The target is a BIG2 domain-containing protein from Caudoviricetes sp.

Target sequence: MPYNVYDENGTKILQDQPSTFTINNLTPLKSYSNYKIEDTQTGKTLVMRPFSTSAKPATGVSVQFNNVSLDLNNNKTSQINVTPVPADTTDTTNFTTSNSSIATVSGTGLITAVGVGTTDITVLVGAQSTTVTVSVS

Starting nanobody, numbered sequentially like the target: QVQLVESGGGLVQVGGSLRLSCVVSGSIGSIYSMGWYRQAPGKRREMVADINFLGDTQYAGSVKGRFTISRDNAKKTSYLQMNNVKPEDTGVYYCRLSSSGGYWGQGTQVTVSS

Here is the predicted structure of the unmutated complex.
Amino acid sequence: MPYNVYDENGTKILQDQPSTFTINNLTPLKSYSNYKIEDTQTGKTLVMRPFSTSAKPATGVSVQFNNVSLDLNNNKTSQINVTPVPADTTDTTNFTTSNSSIATVSGTGLITAVGVGTTDITVLVGAQSTTVTVSVS
Amino acid sequence: QVQLVESGGGLVQVGGSLRLSCVVSGSIGSIYSMGWYRQAPGKRREMVADINFLGDTQYAGSVKGRFTISRDNAKKTSYLQMNNVKPEDTGVYYCRLSSSGGYWGQGTQVTVSS
Repeated sequence: MPYNVYDENGTKILQDQPSTFTINNLTPLKSYSNYKIEDTQTGKTLVMRPFSTSAKPATGVSVQFNNVSLDLNNNKTSQINVTPVPADTTDTTNFTTSNSSIATVSGTGLITAVGVGTTDITVLVGAQSTTVTVSVS
Repeated sequence: QVQLVESGGGLVQVGGSLRLSCVVSGSIGSIYSMGWYRQAPGKRREMVADINFLGDTQYAGSVKGRFTISRDNAKKTSYLQMNNVKPEDTGVYYCRLSSSGGYWGQGTQVTVSS
């Protein structure tokens, strides 16, 4: 119970801990250094060894809208709004179109109309996927 | 084995109301979207409404203001409230579930009579 823990900026993030403790709310897949332990009984501090957090795989993915209507003359683009689960997943988001002659999609999820028709865009986050159907007129 | 079962279709008079239900059975996670599509004879299946797991909704222009999609996550059910129905609303209504895959119901007939 005599241990306090400080982050690399000197902020106390844990107080009155036993000799074993857990640090929560860290960013996944990140290296941390210069964290410190204070022994409040002796007043001594120790710099912790560097440590790293693990990957956090996605368990789901959603989009705001699974259907998008575009118009070659007046409404040529739309942004896919992706909600991965959990929000702090370490899995990256990827986009593919089934027919780039109808609509393209950028690496950030911007859909651009190309030709009249219907195509699907797959939104992939790790092993999780969902589909946006694009209709171009 | 995910299955979607639509119900609530039938005959309705112009200007009337009808409520469709779609129940999801089988093993599905909590992250999915639900939607309603319709197909009139000789026409393509068209989107009517959808709702994502956060409750965001969208509607086809032809039904906006008249139809309302909702969901009950505890019952794994989507509802389509159809108000002030018109003859052009006649068709087979299909429930869709979107997750890692897409699933369709068998359809329920809606017929709007004068």

All structures here are computed, and every effect reflects how a model rates the predicted interface, with nothing measured.

The first mutant is D50N, in CDR2, where the nanobody's Asp50 hydrogen bonds to target Asn67. It scores below the starting sequence, and the model cannot place it reliably on the target. Asparagine is nearly the same shape as aspartate, so the charge, or the ability to accept hydrogen bonds at both oxygens, may matter here.

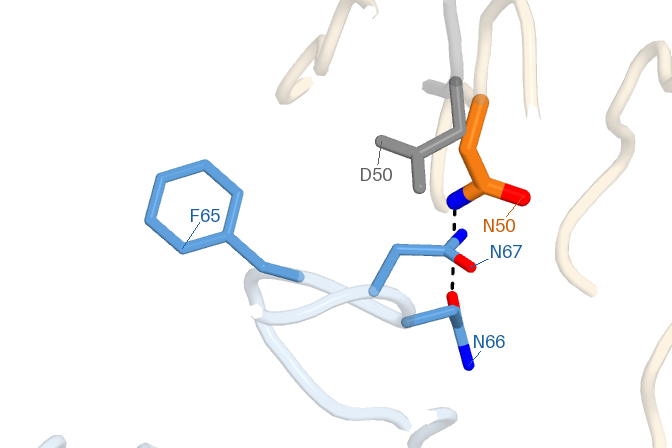
D50N is shown near target Phe65, Asn66 and Asn67, with the old side chain gray, the new one orange and target residues blue. In every panel, a dashed line is a polar contact in that particular model; the text counts only contacts that most of the models share.

In CDR3, S99G removes a serine side chain that only grazes target Ser129 and Thr130. The mutation is predicted to impair binding, and the position of the nanobody becomes uncertain. Such faint contacts hardly explain this, though glycine may make the loop too flexible.

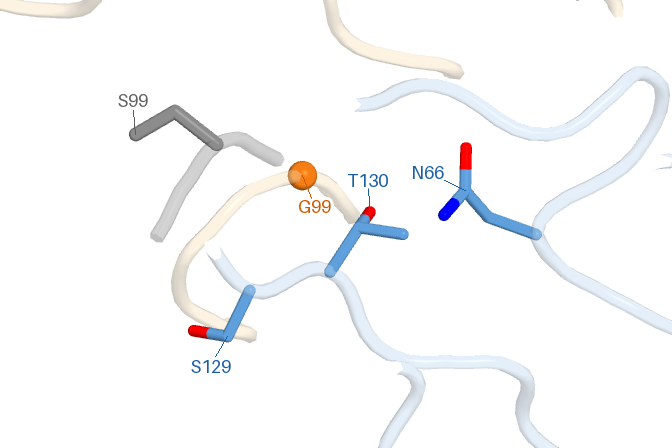
S99G is shown with target Asn66, Ser129 and Thr130.

D50L puts a hydrocarbon side chain in place of the aspartate that bonds to target Asn67. This is predicted to be strongly deleterious, with no dependable model of the complex. Leucine offers the target amide no hydrogen-bonding partner, which may be why it fares worse than asparagine did.

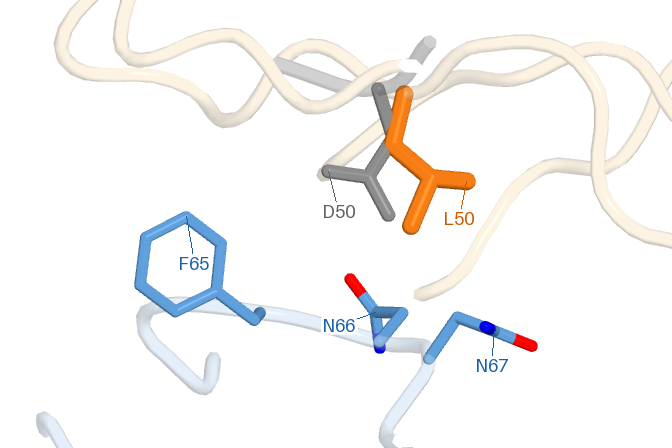
D50L is shown beside target Phe65, Asn66 and Asn67.

Q58I changes a CDR2 glutamine that lies against target Phe65 and Asn67 and hydrogen bonds to the Asn67 backbone. The mutant scores far below the parent sequence. No trustworthy arrangement emerges, plausibly because the shorter, branched isoleucine has neither glutamine's reach nor its amide.

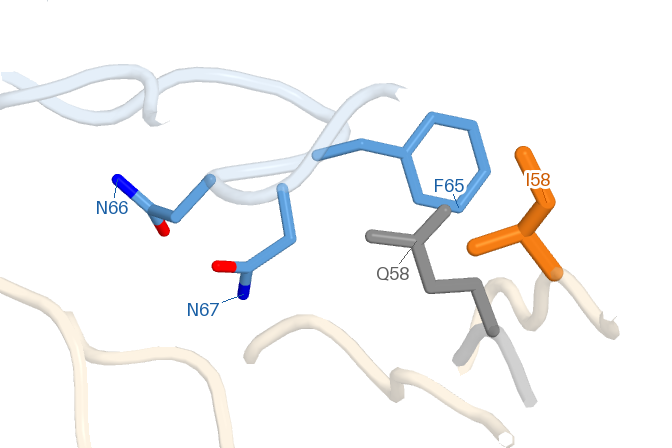
Q58I is shown with target Phe65, Asn66 and Asn67.

Next is S100Q, at a CDR3 serine that uses its main chain to hydrogen bond with target Ser129. It is predicted to improve binding and is carried forward. Gln100 keeps the main-chain pairing and adds side-chain bonds to the backbone of target Ala127 and Ser129. Elsewhere, nanobody Ser98 gains a backbone bond to target Thr130, while Asp50 loses its bond to target Asn67. A larger side chain may help seat CDR3 along this target strand.

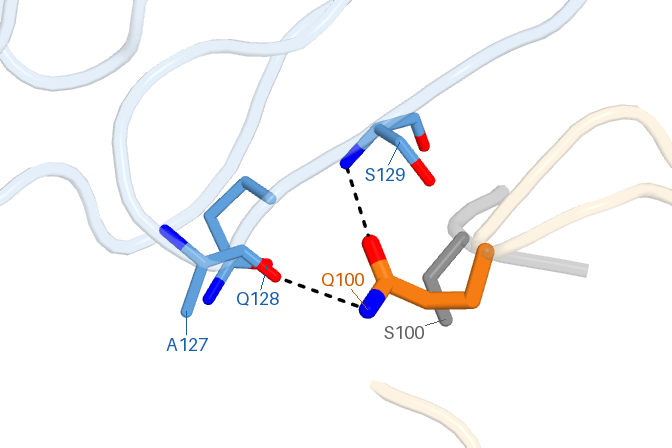
S100Q is shown alongside target Ala127, Gln128 and Ser129.

S98Y enlarges a CDR3 serine that rests against target Asn66 and bonds through its backbone to target Thr130. The mutant scores far above the parent sequence and takes its place. Tyr98 lies against target Asn66 and Thr131, hydrogen bonds to Asn67, and pairs its main chain with that of Thr131. Nanobody Asp50 also trades a bond to the target's Asn66 backbone for its earlier one to Asn67. Tyrosine seems able to bridge two parts of the target, with its ring and backbone at the strand and its hydroxyl at Asn67.

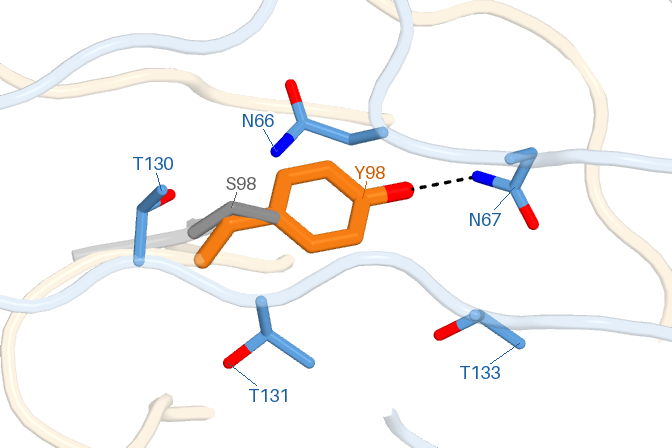
S98Y is shown among target Asn66, Asn67, Thr130, Thr131 and Thr133.

With S99L, the serine that brushes target Ser129 and Thr130 becomes larger and hydrophobic. The change is predicted to be neutral and is not kept. Leu99 only skims target Ser129, so its extra surface apparently finds little use. Nanobody Tyr98 exchanges its contacts with target Thr131 for a backbone bond to Thr130, and Gln100 gains bonds to target Ala127 and Ser129, shifts that may offset each other.

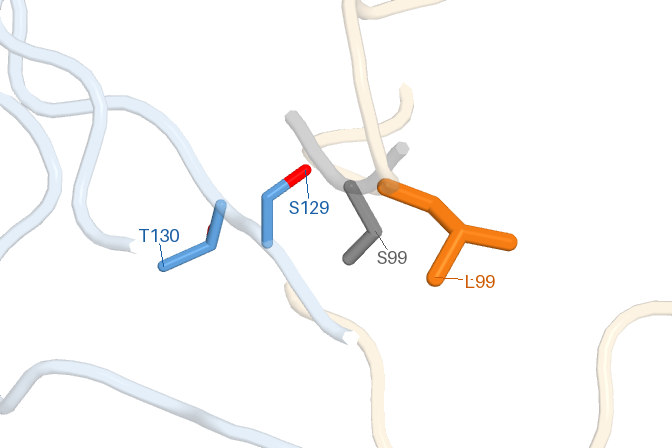
S99L is shown next to target Ser129 and Thr130.

R96E reverses the charge of a CDR3 arginine that forms a salt bridge with target Asp120 and a hydrogen bond with target Thr133. It is predicted to impair binding severely, and the model finds no convincing placement. The likely reason is that a shorter, acidic side chain both breaks the salt bridge and repels Asp120.

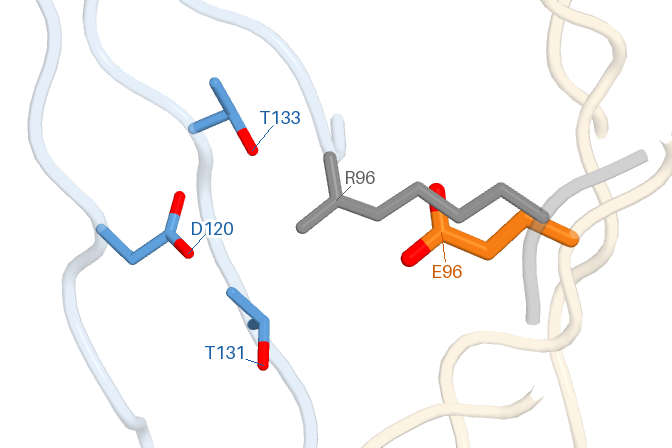
R96E is shown with target Asp120, Thr131 and Thr133.

Y98N substitutes a small amide for the tyrosine that spans target Asn66, Asn67 and Thr131. This mutant scores well below the parent sequence, by a large margin. Asn98 still touches target Asn66 and bonds to Thr133 and to the backbone of Asn66 and Thr131, but the link to Asn67 and the main-chain pairing are gone. In CDR1, Ile31 also shifts from target Gly60, Val61 and Val85 to Ser62. New hydrogen bonds apparently cannot make up for the ring's bulk and reach.

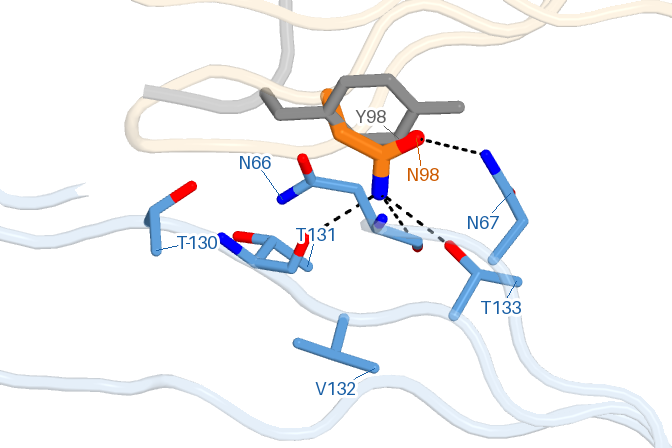
Y98N is shown with target Asn66, Asn67 and Thr130 through Thr133.

Back in CDR2, F53H alters a phenylalanine that now makes only glancing contact with target Ser62. The mutant scores level with the parent sequence, which is retained. His53 hydrogen bonds to that serine, but a bond at the rim of the interface may be worth little more than one to water.

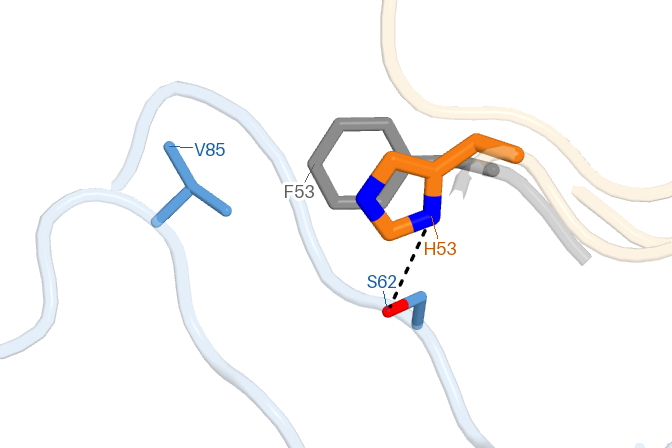
F53H is shown near target Ser62 and Val85.

L54S shortens the neighboring leucine, which just reaches target Thr83. The mutation is predicted to be neutral and is set aside. Ser54 has no persistent contact with the target, suggesting that the leucine contributes little.

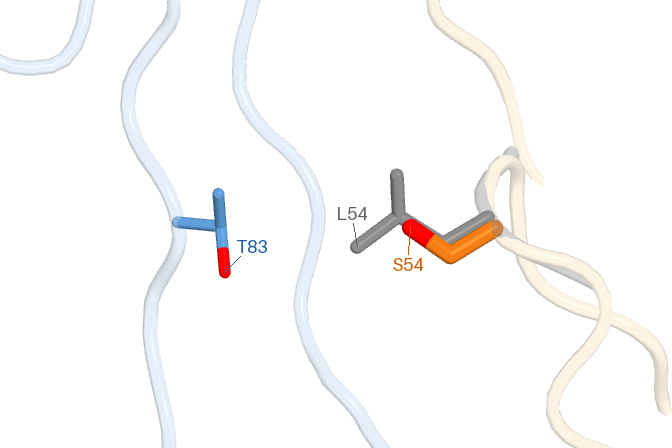
L54S is shown with target Thr83.

D56N removes the charge from a CDR2 aspartate that sits against target Gln64. Predicted binding is essentially unchanged, so the aspartate stays. Asn56 touches Gln64 only lightly, and neither the charge nor the closer contact seems necessary.

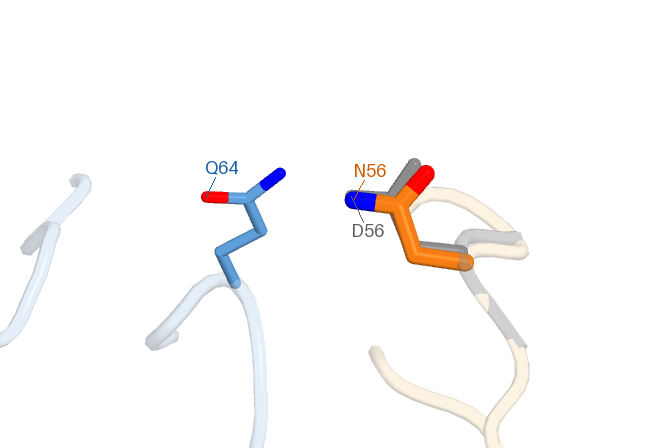
D56N is shown beside target Gln64.

L54W places a large aromatic ring where the leucine grazes target Thr83. It scores about the same as the parent sequence and is not carried forward. Trp54 gains a hydrogen bond to target Ser62. With serine and tryptophan equally tolerated, this position is probably too peripheral for size to matter.

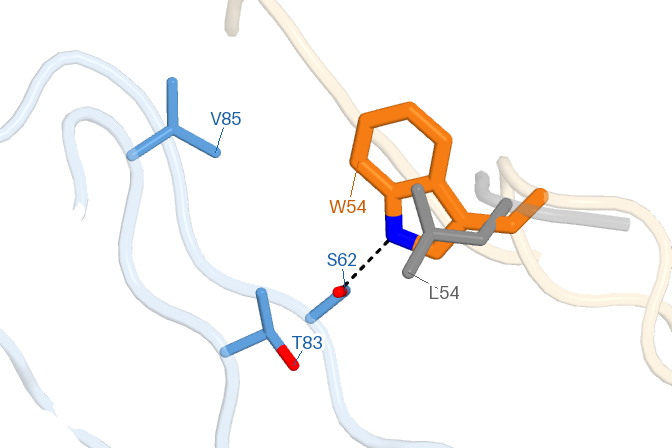
L54W is shown with target Ser62, Thr83 and Val85.

Y98G deletes the side chain that lies against target Asn66 and Thr131 and bonds to Asn67. The predicted effect is highly deleterious, and the complex is no longer modelled with confidence. Glycine could in principle still pair its backbone with Thr131, so the ring may be needed to hold that pairing in place.

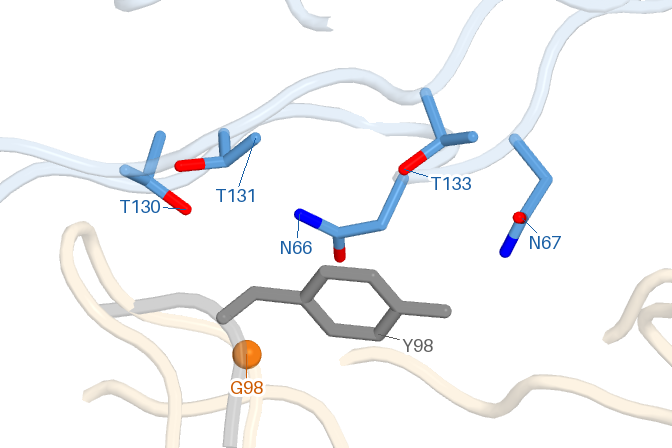
Y98G is shown among target Asn66, Asn67, Thr130, Thr131 and Thr133.

Q100Y replaces a glutamine that, in the current parent sequence, hydrogen bonds to target Gln128 and pairs its main chain with target Ser129. The swap is predicted to be neutral, and glutamine is retained. Tyr100 preserves only the main-chain pairing, and nanobody Asp56 loses its close contact with target Gln64. Glutamine's particular hydrogen bonds therefore look dispensable, and its advantage over serine may owe more to size.

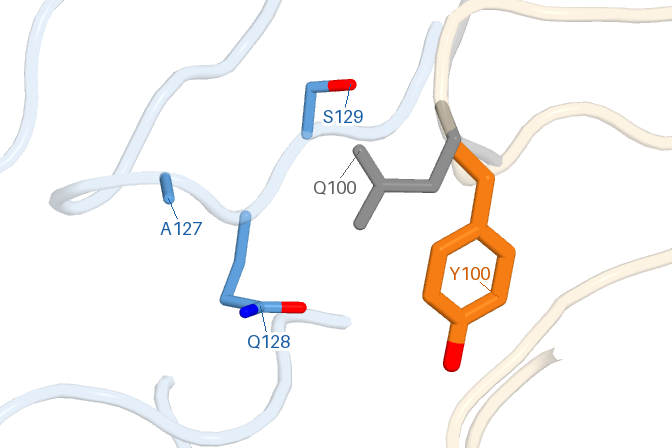
Q100Y is shown alongside target Ala127, Gln128 and Ser129.

Y98K offers a long, charged side chain in place of the ring that links target Asn66, Asn67 and Thr131. The mutant scores far below the parent sequence, with no reliable placement on the target. Lysine has length but lacks a flat, rigid face, and these neutral target residues offer no countercharge. Taken with serine, asparagine and glycine, this suggests that tyrosine's shape is what suits the site.

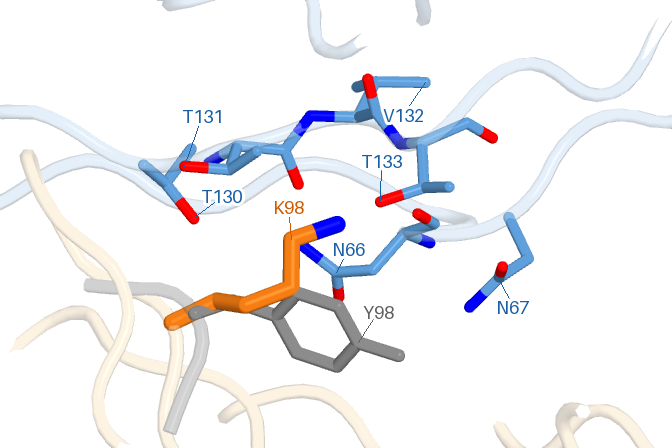
Y98K, laid onto the pose of the parent sequence, is shown with target Asn66, Asn67 and Thr130 through Thr133.

S99N introduces an amide at the serine that lightly touches target Ser129 and Thr130. It is predicted to be beneficial and becomes the parent sequence. Asn99 rests against target Thr130 and hydrogen bonds to the backbone of Val61 and Ser129, while nanobody Gln100 gains bonds to target Ala127 and Ser129. Similar Gln100 gains came with S99L to no net benefit, so the likelier cause is the amide linking two target strands, which glycine and leucine cannot do and serine seems too short to do.

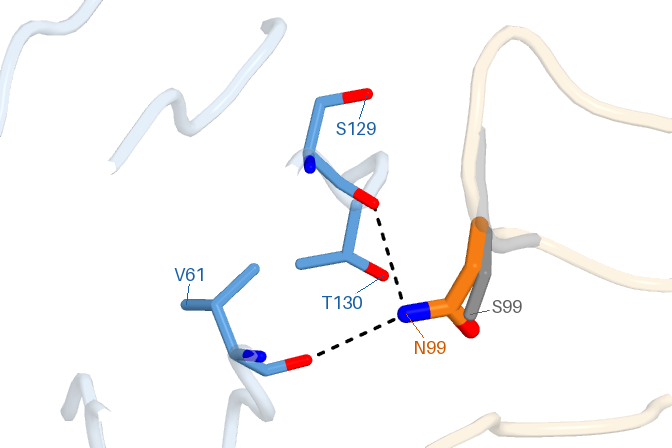
S99N is shown with target Val61, Ser129 and Thr130.

G101N adds a side chain to a CDR3 glycine that makes marginal contact with target Ser129. The mutation is predicted to impair binding and is dropped. Asn101 makes no lasting target contact, and neighboring Gln100 loses its side-chain bonds to target Ala127 and Ser129. Glycine may permit a backbone conformation that keeps this end of the loop seated.

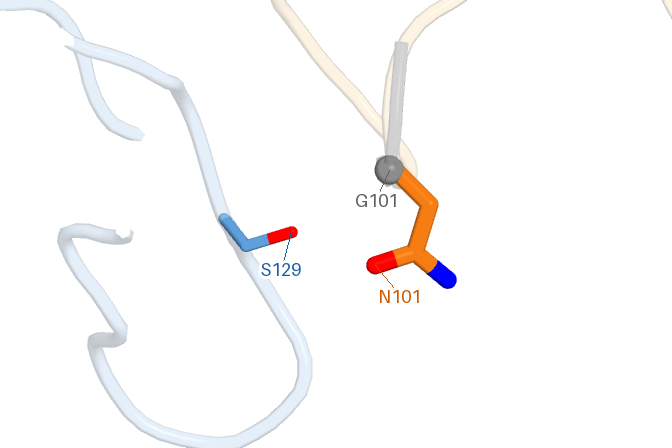
G101N is shown near target Ser129.

The best design carries S98Y, S99N and S100Q. It scores far above the starting nanobody, and its interface is predicted with confidence.

Final sequence: QVQLVESGGGLVQVGGSLRLSCVVSGSIGSIYSMGWYRQAPGKRREMVADINFLGDTQYAGSVKGRFTISRDNAKKTSYLQMNNVKPEDTGVYYCRLYNQGGYWGQGTQVTVSS

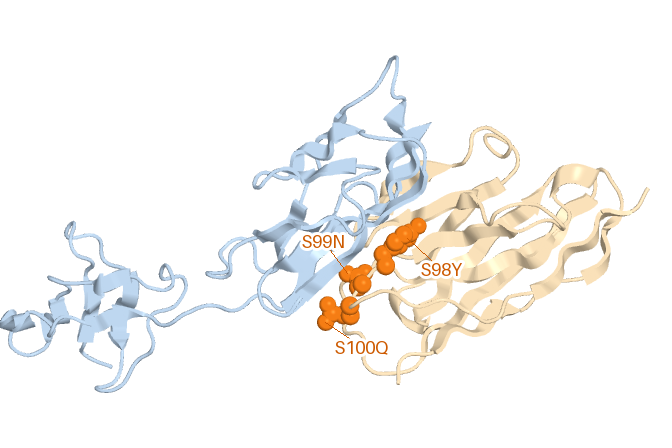
The whole final complex is shown with the target pale blue, the nanobody pale orange and the side chains that differ from the start as orange spheres.

The predictions favor a binder whose CDR3 pairs backbone to backbone with the target strand at Ser129 and Thr131, with side chains that reach onto neighboring strands and loops. That means tyrosine at 98 to span target Asn66, Asn67 and Thr131, and asparagine at 99 to link the backbones of target Val61 and Ser129. Position 100 suits a larger residue such as glutamine or tyrosine, while arginine at 96 meets target Asp120 and glycine is preferred at 101. In CDR2, the predictions favor keeping Asp50 and Gln58 as polar partners for target Asn67. Nanobody Ile31, Ser33, Tyr37, Met47 and Asn52 also contact the target stretch from Gly60 to Asn67, but their preferences are untested. Positions 53, 54 and 56 tolerate the substitutions tried and offer no predicted gain. The changes to avoid are an acid at 96, loss of the aspartate at 50, aliphatic replacements at 50 or 58, small or flexible residues at 98, and glycine at 99.